Substitutions in a minibinder against a Deinococcus aminopeptidase

The target is an aminopeptidase from Deinococcus: MSKVLASTQLPDGTTLSFDAGFDPPLNIHFLDVYREGQEDPVFESLFHHPGGRFAYSIADLTADVTRLAGRPLPELTAAIIALGPVPNEVRDLGRL

The starting minibinder is: MNDEVLERVARLLRELKDNPDESPEEARLIQLIAEEALYDEETREAILNGDNEGARKIAKRIADNRDMYIFAKLILGRAAEIAKEARAAQ

A model of the two together, with the target as the first chain:
């Protein structure tokens, strides 16, 4: 699988970290979101956004990022869309 | 029905293992799920019943890092989806 890492600071001063990407053999997008200082994710697309077969789309991911960050993070979604056929790529966008 | 679900999950794991682009860590995790975690009674019940909390616990147990934790969740989630599809076909 390939993924993109990013973080952003919320208006209340806390930081969210985004672990998001795509796995071609399983044909699924994923999103795990961590709050600074917490070990367990505060959101996991696999468990919090279940769907039918191949259900979690880039559009679903974009909506969840926007809701959780309180604003769009277009650099993150563009980087996920830009993940090519290269396996096991990890891109760290840093703080957005 | 359970035997058919487990056979379909085993086929998924073989297909993933045959993927030439998998990393060595991904290959080890696929093998671990196929040989140890899937045949553990607690793991089988979590998959067969679609128990998300059980699947999360298993993924945390078998993964050494966040990348492998995500990958384990993807595989276990697909296995649970197979079980759900088998139930819906009844």
């Amino acid at each position: 699988m390939s993924k993109v890492l990013a973080s952003t600071q919320l208006p209340d001063g806390t930081t969210l970290s985004f672990d998001a990407g795509f796995d071609p053999p399983l044909n699924i997008h994923f999103l795990d979101v961590y709050r600074e200082g917490q070990e367990d994710p505060v959101f996991e697309s696999l468990f919090h956004h279940p769907g039918g077969r191949f259900a979690y789309s880039i559009a679903d991911l974009t909506a969840d990022v926007t809701r959780l960050a309180g604003r769009p993070l277009p650099e993150l979604t563009a980087a996920i869309i830009a993940l090519g056929p290269v396996p096991n790529e990890v891109r760290d966008l840093g703080r957005l | 029905m359970n035997d058919e679900v487990l056979e379909r999950v085993a086929r998924l794991l073989r297909e993933l293992k045959d993927n030439p682009d998998e990393s060595p860590e991904e290959a080890r995790l696929i093998q671990l799920i196929a040989e140890e975690a899937l045949y553990d009674e607690e793991t089988r019940e979590a998959i067969l019943n679609g128990d998300n909390e059980g699947a999360r616990k298993i993924a945390k147990r078998i993964a050494d890092n966040r990348d492998m934790y995500i990958f384990a969740k993807l595989i276990l989630g697909r296995a649970a989806e197979i079980a759900k599809e088998a139930r819906a076909a009844q």

All structures and binding outcomes here are computed predictions, and none comes from an experiment.

The first mutant puts serine in place of Lys73, in binder helix 5, and is predicted to reduce binding. The lysine forms salt bridges with target Asp32 and Glu44 and lies against Leu46 and Phe47. Serine keeps only the Phe47 contact, so it is probably too short for the site. The starting design remains the current lead.

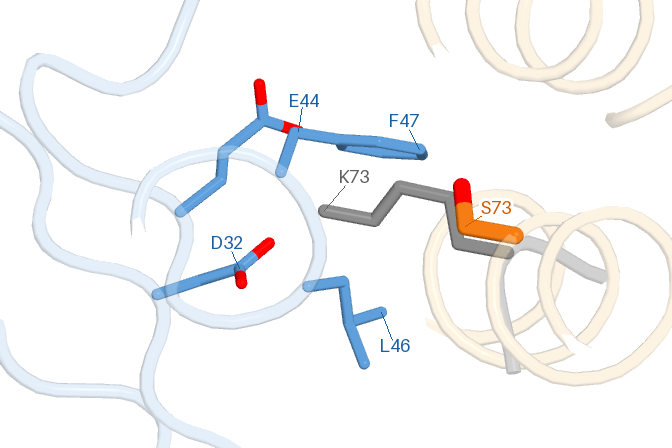
Serine in place of Lys73, with the old side chain gray, the new one orange, and target Asp32, Glu44, Leu46 and Phe47 blue. Each close-up shows one of several predicted models, with close polar atoms joined by dashes; the text counts only contacts that most of the models share.

The mutant with serine in place of Glu26, in helix 2, is no different from the current lead in predicted binding. It gives up a hydrogen bond to the backbone of target Met1 but also removes a negative charge near target Asp23, and the two effects may cancel.

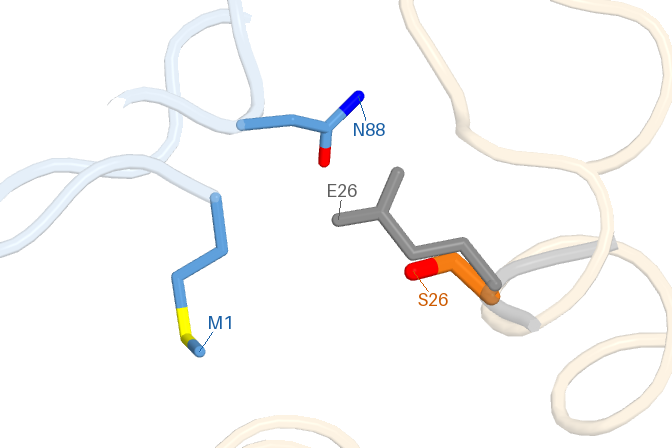
Serine in place of Glu26, with target Met1 and Asn88.

With the current lead as the baseline, tyrosine in place of Leu74, in helix 5, lowers predicted affinity. Leucine sits among target Leu26, Ile28 and Phe30. Tyrosine trades Leu26 for Leu46 and hydrogen bonds to target Ser45 and the Leu46 backbone. Those bonds apparently cannot offset fitting a large, polar-tipped ring into this hydrophobic patch.

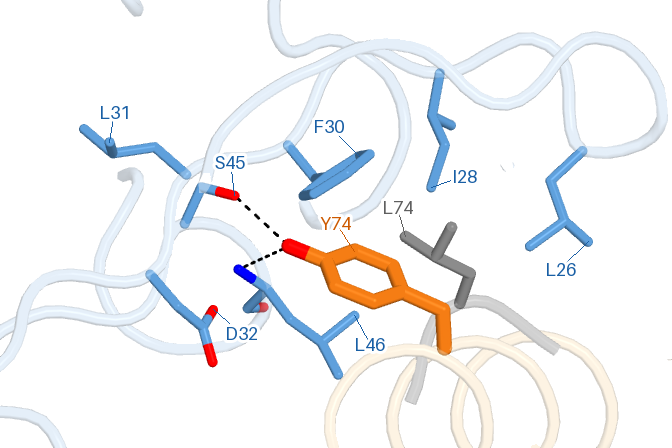
Tyrosine in place of Leu74, with target Leu26, Ile28, Phe30, Ser45 and Leu46.

For proline in place of Lys73, computed affinity is greatly diminished. No reliable bound arrangement emerges, so there are no new contacts to read. Proline lacks both lysine's reach and a backbone amide hydrogen, and it may distort helix 5.

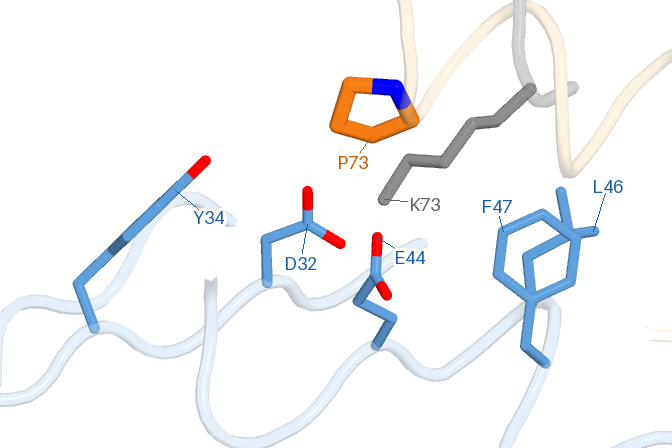
Proline in place of Lys73, laid onto the earlier design's pose, with target Asp32, Glu44, Leu46 and Phe47.

With serine in place of Asn52, in helix 4, affinity is estimated to be close to that of the current lead. Both small polar residues rest against target Phe47, which seems to accept either.

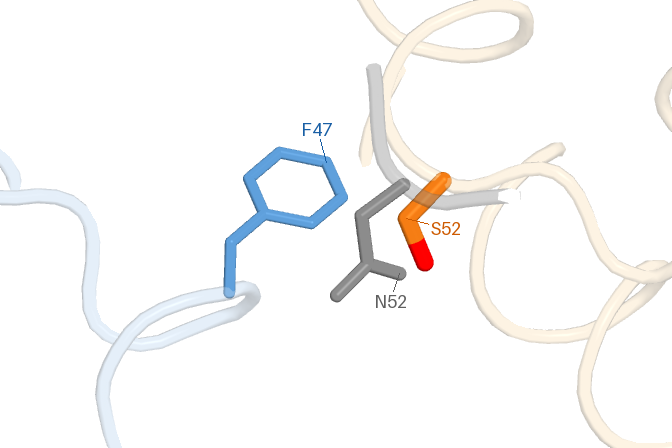
Serine in place of Asn52, with target Phe47.

Once histidine is introduced in place of Lys73, the modelled interaction persists at about the same strength. Both salt bridges go, yet the ring still touches target Leu46 and Phe47. Set beside the serine result, this suggests that covering the hydrophobic pair matters more than charge. The current lead keeps lysine.

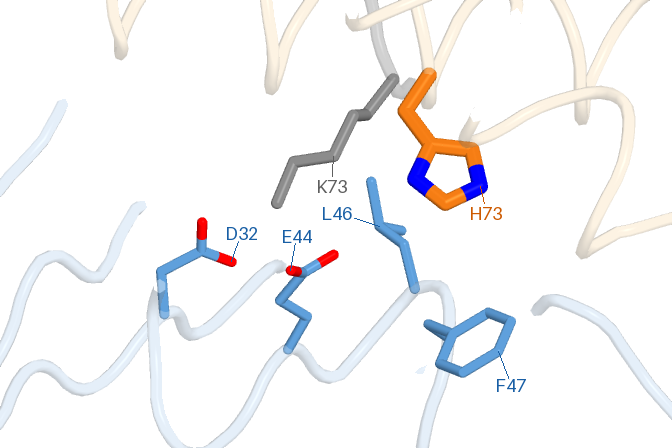
Histidine in place of Lys73, with target Asp32, Glu44, Leu46 and Phe47.

Next comes isoleucine in place of Leu74, and the prediction is greatly enhanced binding. In this model it retains target Leu26 and Ile28 and exchanges Phe30 for Leu46, while binder Asn19 and Asp21 settle against target Pro25. Tyrosine also reaches Leu46, so that contact alone is an unlikely explanation; the compact, branched hydrocarbon probably fits better. This mutant becomes the current lead.

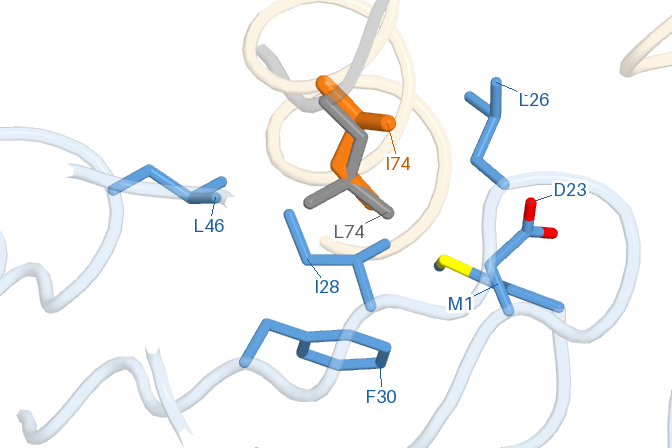
Isoleucine in place of Leu74, with target Leu26, Ile28, Phe30 and Leu46.

The mutant with isoleucine in place of Ala55, in helix 4, is predicted to be a stronger binder than the current lead. Both residues touch target Phe47, but the larger one plausibly buries more of the ring. The backbone of binder Gly50 also gains a hydrogen bond to target Arg53. Ile55 is carried forward with Ile74.

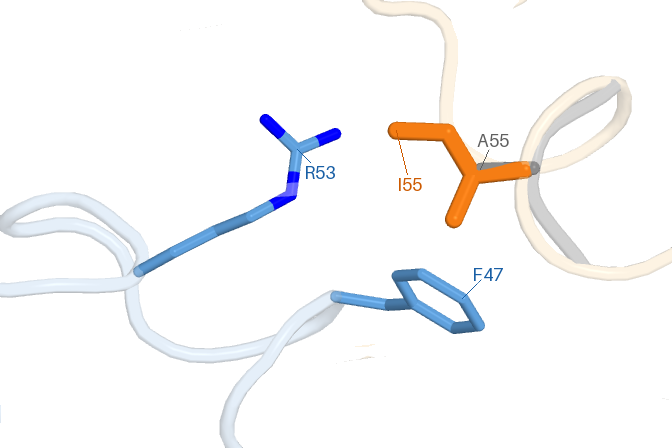
Isoleucine in place of Ala55, with target Phe47 and Arg53.

Against this new baseline, threonine in place of Lys73 lowers computed affinity. Like serine, it keeps target Phe47 but loses Leu46 and both salt bridges, again suggesting insufficient reach. Hydrogen bonds from binder Gly50 and Asn52 to the target disappear too.

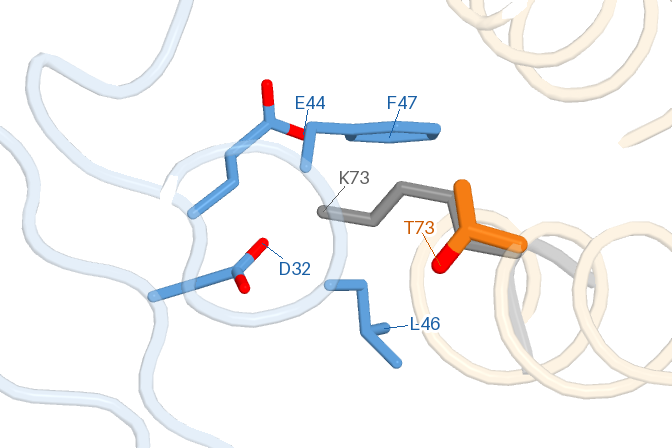
Threonine in place of Lys73, with target Asp32, Glu44, Leu46 and Phe47.

With glutamine in place of Arg56, in helix 4, predicted affinity is retained. The salt bridge to target Glu44 becomes a hydrogen bond and the Phe47 contact survives, so a neutral polar side chain appears sufficient. The current lead is unchanged.

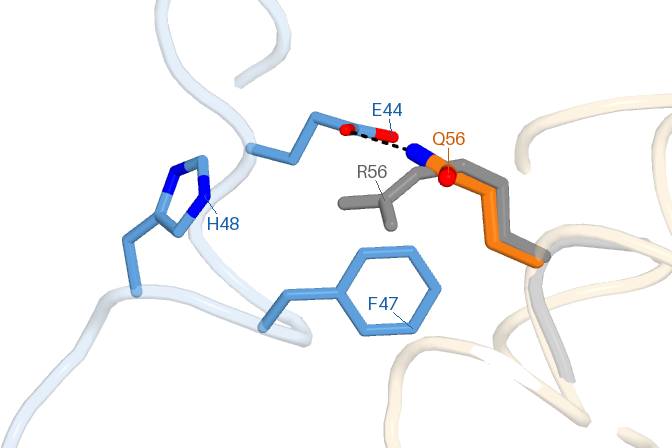
Glutamine in place of Arg56, with target Glu44, Phe47 and His48.

Aspartate in place of Ser23, in a binder loop, gives an estimated affinity close to the current lead's. Serine only grazes target Asn88, whereas aspartate makes fuller contact. However, binder Asn19 and Asp21 lose hold of target Pro25, perhaps offsetting that gain, and the substitution is not kept.

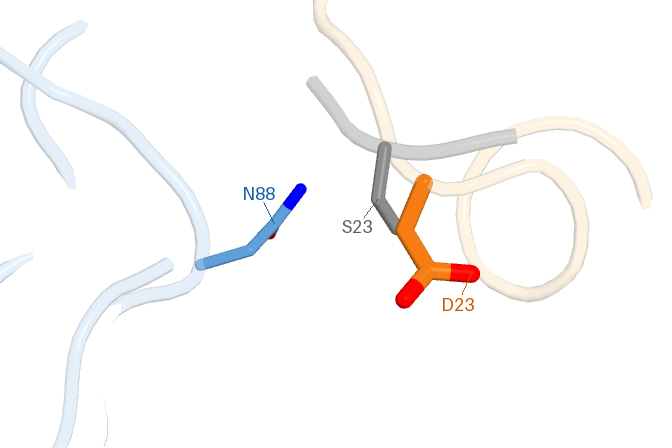
Aspartate in place of Ser23, with target Asn88.

Once leucine stands in place of Ile70, in helix 5, modelled binding is essentially unaltered. Leucine still meets target Met1 and Phe30 and loses only Asp32, suggesting that the nonpolar contacts are the useful ones. Ile70 stays.

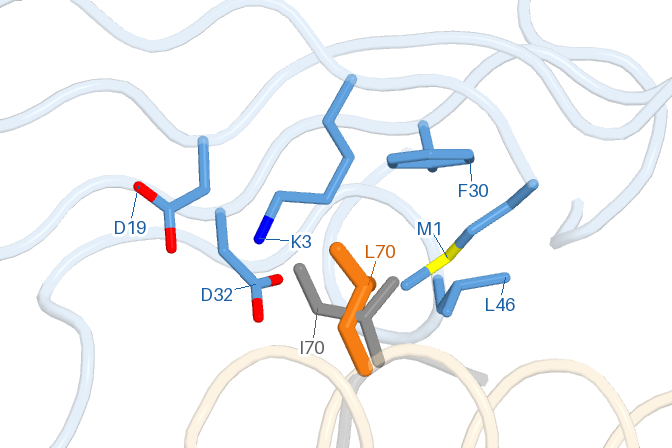
Leucine in place of Ile70, with target Met1, Phe30 and Asp32.

For asparagine in place of Lys73, the prediction is sharply reduced binding. Of lysine's target partners only Phe47 remains, and binder Gly50 and Asn52 lose hydrogen bonds to the target. These losses match threonine's, so the contacts do not explain why the penalty is larger.

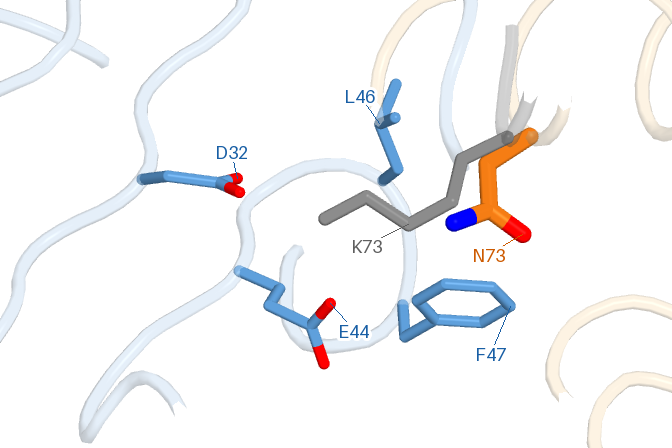
Asparagine in place of Lys73, with target Asp32, Glu44, Leu46 and Phe47.

The mutant with valine in place of Asp21, in the loop, is expected to bind much as the current lead does. Either residue touches target Pro25 and Pro87, and the hydrogen bond to target Asn88 comes from the binder's backbone, which probably explains the tolerance. Asp21 is retained.

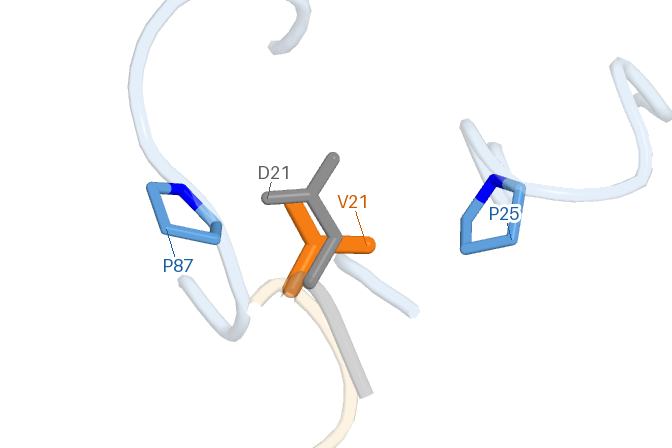
Valine in place of Asp21, with target Pro25 and Pro87.

Relative to the current lead, tyrosine in place of Glu22, in the same loop, raises predicted affinity. Glutamate touches target Pro25 but brings a negative charge close to target Asp23. Tyrosine lies against both and hydrogen bonds to Asp23, plausibly turning a repulsion into a favorable contact. This mutant becomes the current lead.

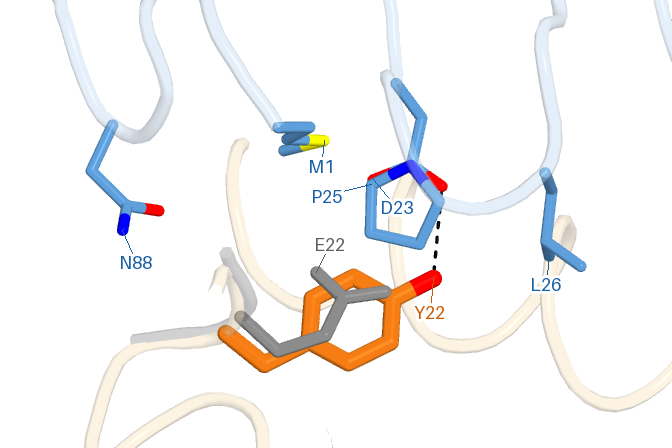
Tyrosine in place of Glu22, with target Asp23 and Pro25.

With methionine in place of Arg78, in helix 5, computed affinity holds about level. Both side chains lie along target Leu26 and Phe54, so arginine seems to contribute mainly through its hydrocarbon stem. The substitution is not carried forward.

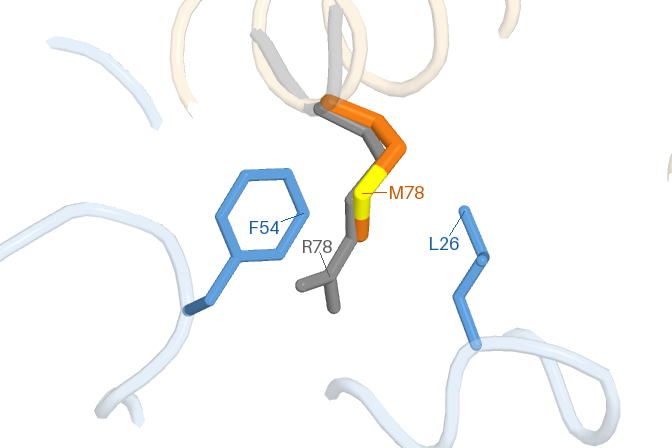
Methionine in place of Arg78, with target Leu26 and Phe54.

The best design overall carries Tyr22, Ile55 and Ile74 and is predicted to bind far better than the start: MNDEVLERVARLLRELKDNPDYSPEEARLIQLIAEEALYDEETREAILNGDNEGIRKIAKRIADNRDMYIFAKIILGRAAEIAKEARAAQ

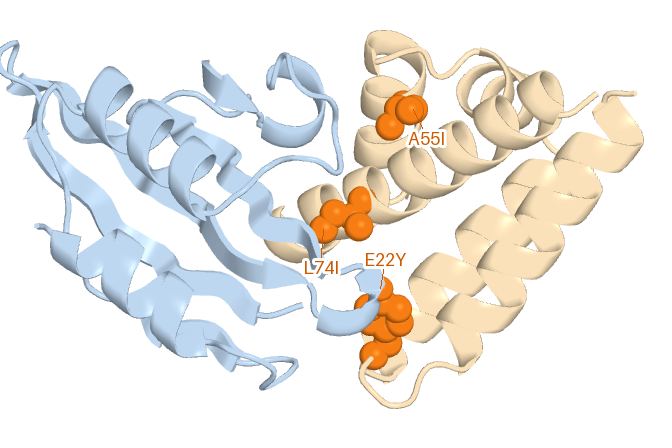
The final complex, with the target pale blue, the binder pale orange and the side chains that differ from the start as orange spheres.

The predictions favor a binder that closely covers the target's hydrophobic surface around Leu26, Phe30, Leu46 and Phe47, chiefly through helices 4 and 5. Binder position 74 does best with isoleucine, which meets target Phe30 and Leu46 in the final model, and position 55 prefers isoleucine to alanine against target Phe47. Position 73 appears to need a side chain that reaches both Leu46 and Phe47, as lysine and histidine do. In the loop, position 22 favors tyrosine over glutamate beside target Asp23 and Pro25.

Binder positions 21, 23, 26, 52, 56, 70 and 78 each tolerate the one alternative tried, with no clear predicted gain. The choices to avoid are tyrosine at 74 and, at 73, proline or the short polar side chains of serine, threonine and asparagine.